Target, the HTH-type transcriptional regulator NmtR: MGHGVEGRNRPSAPLDSQAAAQVASTLQALATPSRLMILTQLRNGPLPVTDLAEAIGMEQSAVSHQLRVLRNLGLVVGDRAGRSIVYSLYDTHVAQLLDEAIYHSEHLHLGLSDRHPSAG

Starting minibinder, 76 residues: SAIEDEIFELYDEMTEKFGSEVGLILMELYQLVEAGQMTPEEFLENLTEEERAEFEALGGEFEEALERFIELLEAQ

Co-folded model of the target and the binder:
Amino acid sequence: MGHGVEGRNRPSAPLDSQAAAQVASTLQALATPSRLMILTQLRNGPLPVTDLAEAIGMEQSAVSHQLRVLRNLGLVVGDRAGRSIVYSLYDTHVAQLLDEAIYHSEHLHLGLSDRHPSAG
Amino acid sequence: SAIEDEIFELYDEMTEKFGSEVGLILMELYQLVEAGQMTPEEFLENLTEEERAEFEALGGEFEEALERFIELLEAQ
């Protein structure tokens, strides 16, 4: 039958409307500088709101609000630690997505796109 | 403190009864009020749409417990 060979590392099919909306929602969550700052701090390990706020220079209430939005969107998780909450990235896929976005941005800054990739 | 202990006793009861996601939201409320960053009223005005819908769906028993939780926070 038409069953493909296992071994592909990428999603194999174009998205339907519902799946596209779901992926778009994830990408839209990343389109905010303050959210990116929070998420990339969590790339270094789990942190409570107080440490996140200090690290990025934001007020705790603003960070808390963004974390609640990000948690609802499946980008972070919160776990109770005594009388506090420690936040971390939802999974390694979120971490990889952040890394690739940063790498691409840095590539554009450093290289201005490779205008001469073919030495020909 | 005795009030802080009472807050967390109620927190534990509400988390068990209404779920761990409610518990996380209550802990955020506690932390922000304790830090002087928000009043409870301000926090509730800044709930996400999904959080607000969830709270409304939990009904009057939750609303009574939440009012008691906030009363304890304000007494602290």

The site on NmtR combines a helical face (Gln60, Ser61, Ser64, His65, Arg68, Arg71, Asn72) with strands and their connecting loop (Gly78, Asp79, Arg80, Arg83, Ser84, Ile85, Tyr87). Binder helix 1 lies by target Arg80 and Arg83, helix 2 spans both regions, and helices 3 and 4 meet target Arg68. All structures and binding outcomes here are computed, not measured.

## Mutant 1

D5E+M27A is predicted to bind worse than the starting design, and its placement is uncertain. Binder Asp5 pairs with target Arg83, while Met27 lies against target Arg80, Arg83, Ser84 and Ile85. Glutamate keeps the charge, but alanine may leave a gap against the strands.

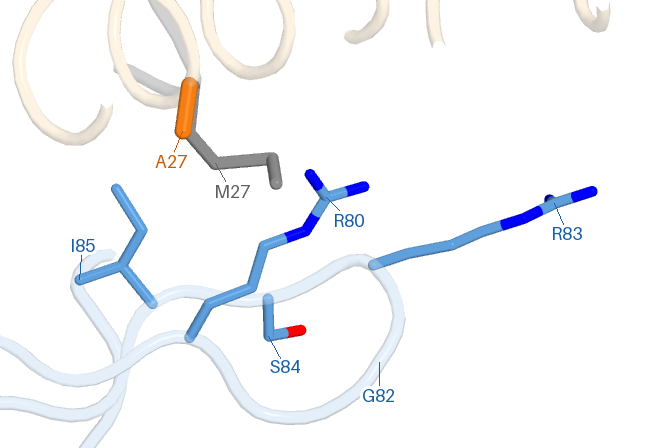
M27A beside target Arg80, Arg83, Ser84 and Ile85, with the old side chain gray, the new one orange and target residues blue. In every panel, a dashed line is a polar contact in that particular model; a bond that most other predictions lack is treated as absent in the text.

## Mutant 2

F8Y+Y11E+L24F scores far below the starting design, with no reliable docking. Originally, binder Phe8 covers target Arg83, Tyr11 covers Arg80, and Leu24 fits among target Arg71, Gly78 and Ile85. Crowding at 24 or loss of the ring at 11 could be responsible.

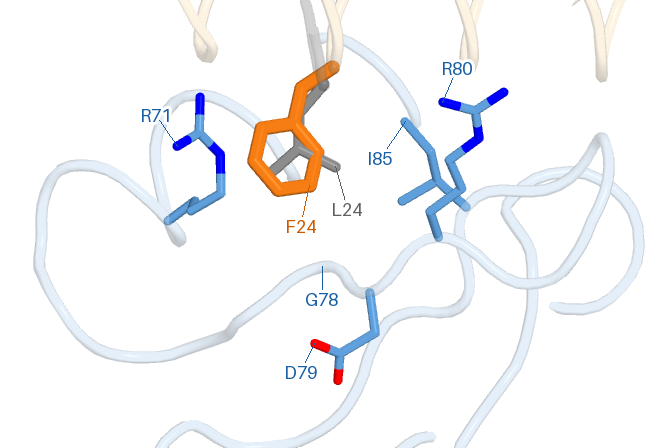
L24F with target Arg71, Gly78 and Ile85.

## Mutant 3

L32A+Q37S is predicted to destabilize the complex. Binder Leu32 rests on target Gln60, Ser61 and Ser64, whereas alanine makes no lasting contact. Ser37 only grazes target Gln60, and binder Met27 loses target Arg80. The shorter side chains probably leave the helical face underfilled.

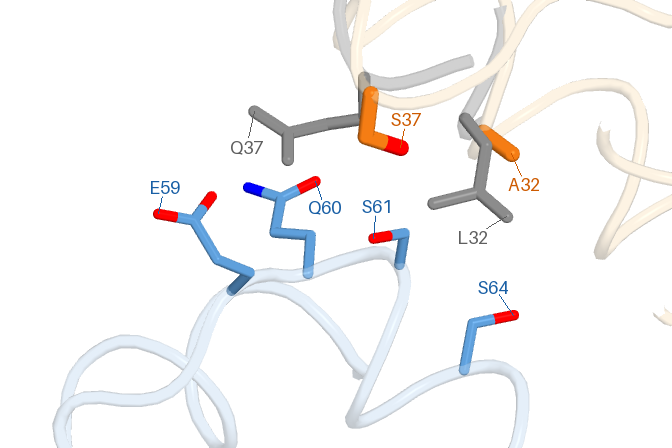
L32A and Q37S with target Gln60, Ser61 and Ser64.

## Mutant 4

E4Y+L32G is predicted to be severely damaging, and the complex cannot be modelled reliably. Tyrosine removes binder Glu4's salt bridge to target Arg83. Glycine strips away the Leu32 side chain and may also loosen helix 2.

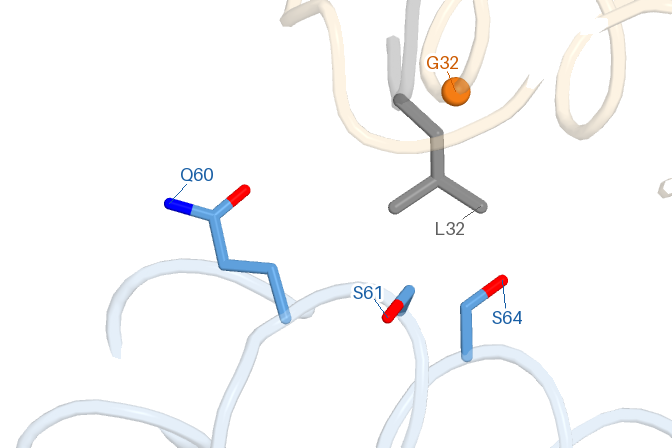
L32G with target Gln60, Ser61 and Ser64.

## Mutant 5

A35Y+N46R scores below the starting design. Binder Tyr35 reaches target Thr50, and Arg46 hydrogen-bonds to target Ser61. However, Asn46's backbone-mediated hydrogen bonds with target His65 and Arg68 disappear, and binder Leu32 leaves target Ser64. The new contacts apparently do not repay those losses.

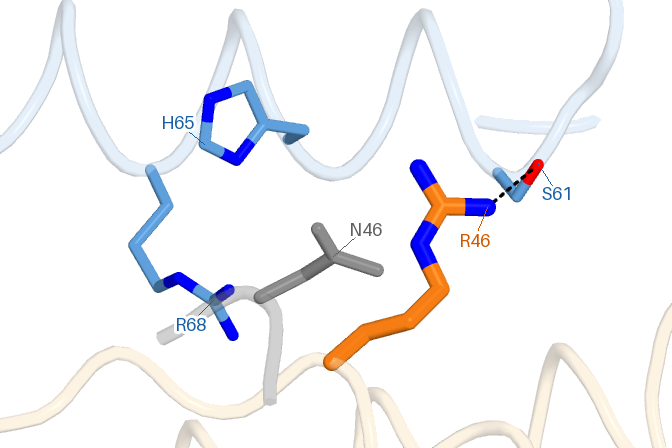
N46R with target Ser61, His65 and Arg68.

## Mutant 6

F8L+E51P is predicted to bind much worse, and its docking is unresolved. Leucine replaces the ring that covers target Arg83. Proline removes binder Glu51's salt bridge and packing with target Arg68, and could distort helix 4.

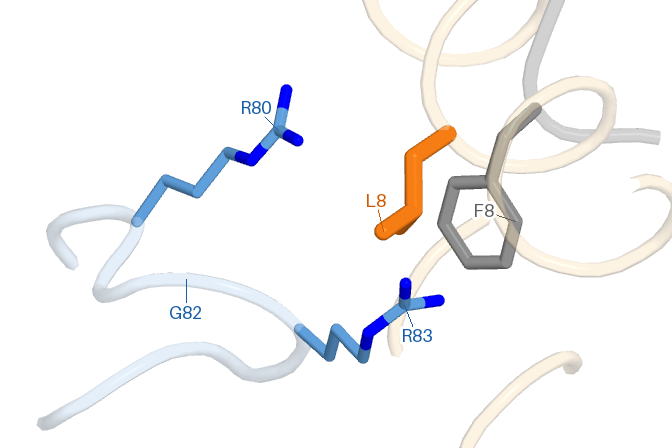
F8L with target Arg80 and Arg83.

## Mutant 7

E21Y+M27V+F43W is predicted to destabilize the complex greatly, leaving no trustworthy geometry. Binder Glu21's charge pairing with target Arg71 is removed, a short branched residue replaces Met27, and a larger ring replaces Phe43 beside target Arg68. Their effects cannot be separated.

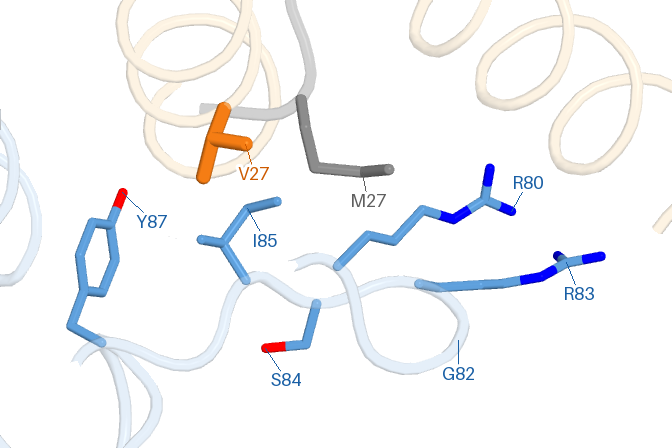
M27V with target Arg80, Arg83, Ser84 and Ile85.

## Mutant 8

F8Y+E21M scores below the starting design. Binder Tyr8 still covers target Arg83, and Met21 touches target Arg71 but cannot form the former salt bridge. Binder Met27 also loses target Arg80 and Ser84. Nonpolar contact may be a poor substitute for charge at 21.

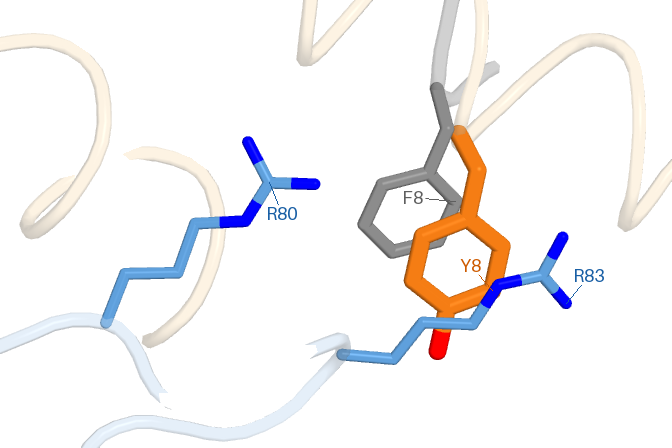
F8Y with target Arg80 and Arg83.

## Mutant 9

F8S+E28M is predicted to be highly damaging, with no dependable placement. Binder Glu28 forms salt bridges with target Arg68 and Arg71 and a hydrogen bond with Tyr87. Methionine cannot sustain that network, a plausible cause, although the ring at binder position 8 is also gone.

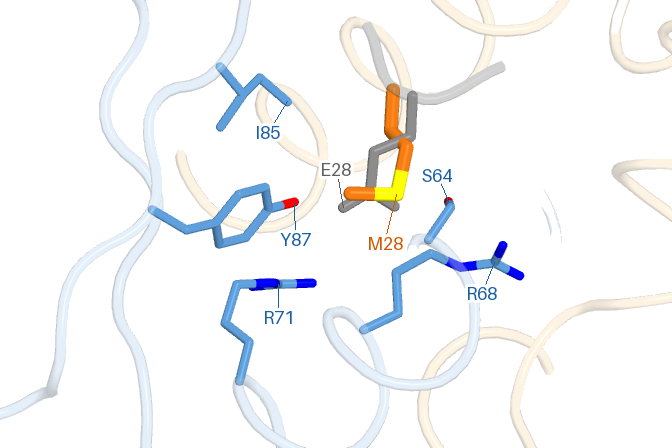
E28M with target Arg68, Arg71 and Tyr87.

## Mutant 10

E4W+F43Q is predicted to bind worse. Binder Trp4 lies against target Arg83, but neither it nor Asp5 now forms a salt bridge there. Gln43 gives up the phenylalanine's contact with target Arg68. Binder Glu28 gains packing with target Tyr87, while binder Met27 and Met38 lose target Ser84 and Ser61, respectively.

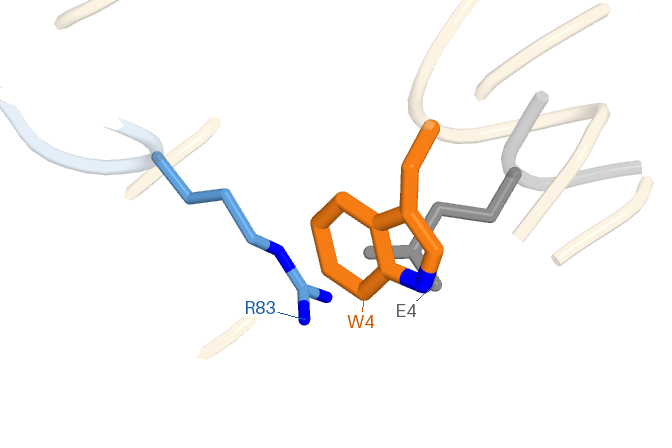
E4W with target Arg83.

## Mutant 11

E4Q+F8A+M38W scores far below the starting design, and its orientation is in doubt. Target Arg83 loses both an acidic and an aromatic partner, while tryptophan may be too bulky where binder Met38 meets target Ser61.

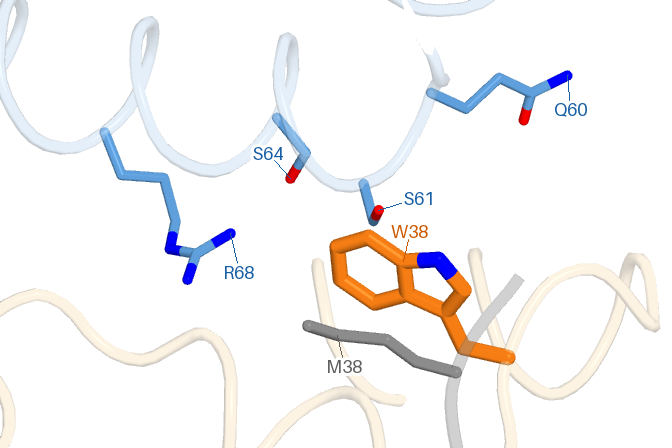
M38W with target Gln60, Ser61 and Ser64.

## Mutant 12

K17R+S20K is predicted to stabilize the complex and becomes the current lead. Binder position 17 stays off the target, as Ser20 did. Lys20, however, forms a salt bridge with target Asp79 and a hydrogen bond to the Gly78 backbone, and binder Thr48 gains target His65. Lysine's reach to an acid in this basic site is the likeliest explanation, though it is not tested alone.

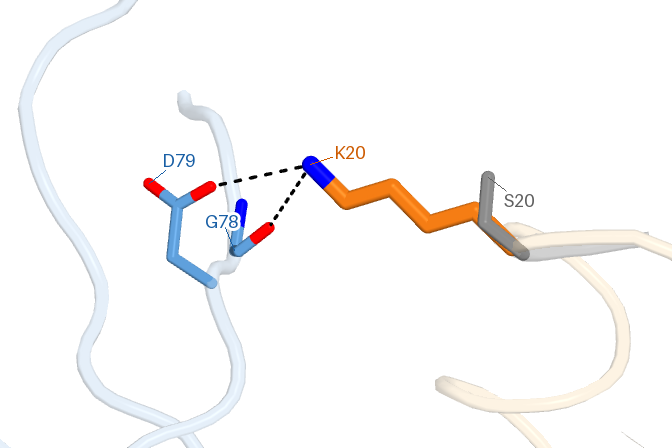
S20K with target Gly78 and Asp79.

## Mutant 13

F8D+Y11W+D12F scores below the current lead. Binder Asp8 forms salt bridges with target Arg80 and Arg83, Trp11 stays against Arg80, and binder Glu4 and Tyr30 gain contact with Arg83. Yet Phe12 abandons the aspartate's bridge to Arg80, and binder Asp5 loses Arg83. Relocating the charge seems not to compensate.

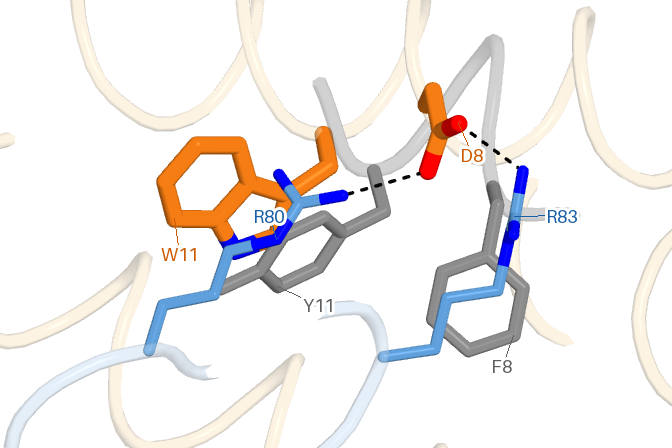
F8D and Y11W with target Arg80 and Arg83.

## Mutant 14

Y11I+M27L+A35S is predicted to be advantageous, and all three mutations enter the current lead. Binder Leu27 keeps target Arg80, Arg83 and Ile85 but not Ser84. Ile11 only brushes target Arg80, and Ser35, like alanine, skims target Gln60. Binder Glu21 adds packing against target Arg71, while Gln31 loses its hydrogen bond to target Ser84. These contacts do not clearly explain the gain.

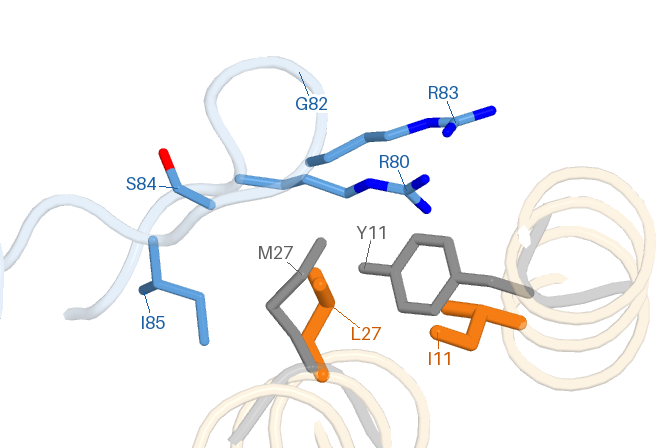
M27L and Y11I with target Arg80, Arg83 and Ile85.

## Mutant 15

L32R+E51P is predicted to bind far worse than the current lead, with no credible docking. Arginine puts a long cation in binder Leu32's place against target Gln60, Ser61 and Ser64. Proline again deprives target Arg68 of an acid. Both E51P mutants fare very poorly, though neither isolates it.

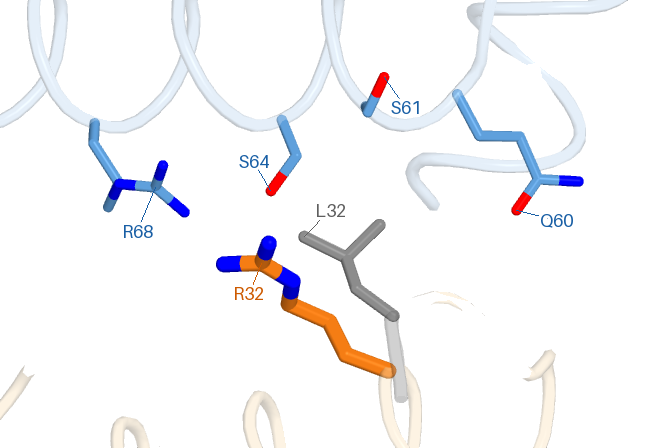
L32R with target Gln60, Ser61, Ser64 and Arg68.

## Mutant 16

L27R+E28Q is predicted to destabilize the complex sharply, and its own placement is unreliable. Binder Arg27 would bring positive charge beside target Arg80 and Arg83, while Gln28 cannot form salt bridges with target Arg68 and Arg71. Both changes probably weaken the charge match.

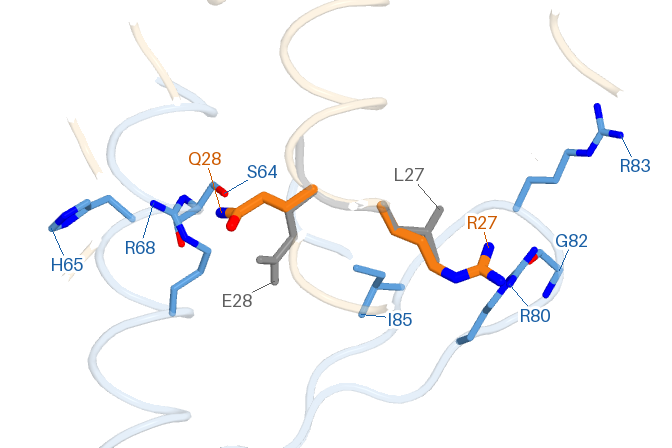
E28Q and L27R, laid onto the earlier design's pose, with target Arg68, Arg80 and Arg83.

## Mutant 17

Q31E+E54M scores above the current lead and replaces it. Binder Gln31 only skirts target Val49, Thr50 and Gln60, whereas Glu31 hydrogen-bonds to the target's Ile85 backbone. Position 54 has no persistent target contact either way, and binder Asn46 loses its bond with target Arg68. The new backbone bond may explain the gain, but an indirect effect of Met54 remains possible.

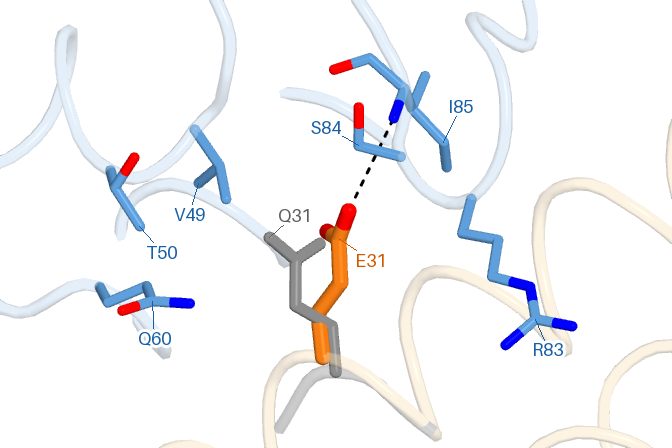
Q31E with target Val49, Thr50, Gln60 and Ile85.

## Mutant 18

F43E+E50L is predicted to be very damaging. Binder Glu43 does not engage target Arg68 as phenylalanine does, despite its complementary charge. Leu50 retains contact with target Asn72, while binder Thr48 loses target Val69. As with F43Q, the result suggests that the ring at 43 matters.

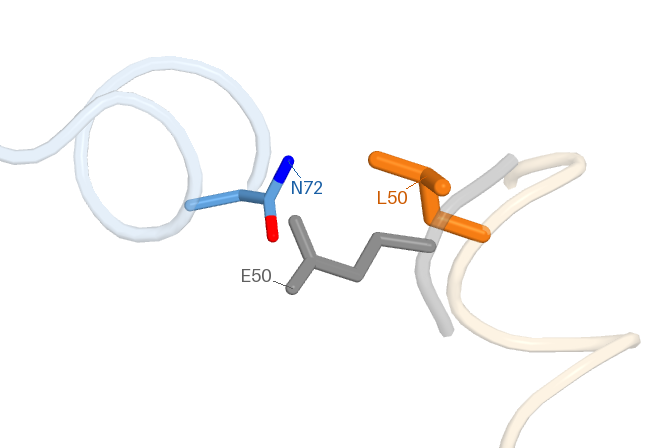
E50L with target Asn72.

## Mutant 19

L24S+L47D scores far below the current lead. Binder Ser24 loses target Arg71 and scarcely reaches Gly78 and Ile85, while position 47 stays peripheral. Binder Lys20 loses its bridge to target Asp79, and Glu28 its packing against target Arg68 and Ile85. Hydrogen bonds gained from binder Glu28 to target Ser64 and from Asn46 to Arg68 do not offset this. Leu24 probably supports the surrounding polar contacts.

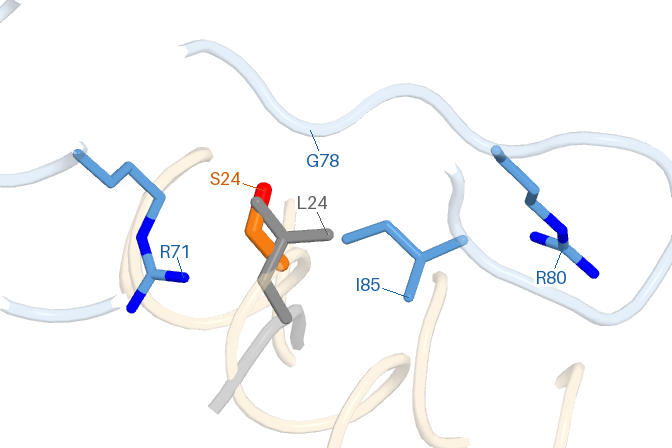
L24S with target Arg71, Gly78 and Ile85.

## Final design

The best design is mutant 17, carrying Y11I+K17R+S20K+M27L+Q31E+A35S+E54M. It is predicted to bind far better than the starting design, with a confidently modelled interface.

Final sequence: SAIEDEIFELIDEMTERFGKEVGLILLELYELVESGQMTPEEFLENLTEEERAMFEALGGEFEEALERFIELLEAQ

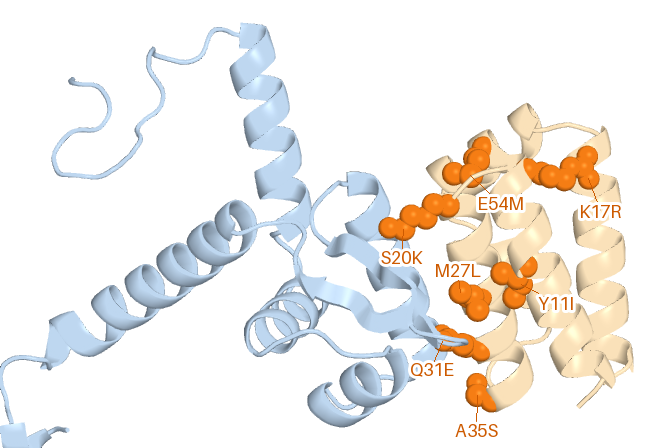
The final complex, with the target pale blue, the binder pale orange and side chains that differ from the start as orange spheres.

## What NmtR wants from a binder

Every mutant combines mutations, so preferences at single positions are inferences. The predictions favor acids facing the target's arginines: binder Glu4 and Asp5 at Arg83, Asp12 at Arg80, Glu21 at Arg71, Glu51 at Arg68, and Glu28 between Arg68 and Arg71. They also favor polar side chains that reach the strand backbone, with binder Lys20 at target Gly78 and neighboring Asp79, and binder Glu31 at target Ile85.

Among these charges, the favored packing comes from medium-sized nonpolar residues, binder Leu24 and Leu27 against the strands and Leu32 against the helical face, with Phe8 and Phe43 covering target Arg83 and Arg68. Binder position 11 does not need a ring.

The predictions argue against removing the established acids, shrinking binder positions 24, 27 or 32, enlarging 24, placing arginine at 27 or 32, making 43 polar, or putting proline at 51. Extra contacts tend not to help when they displace existing salt bridges or packing.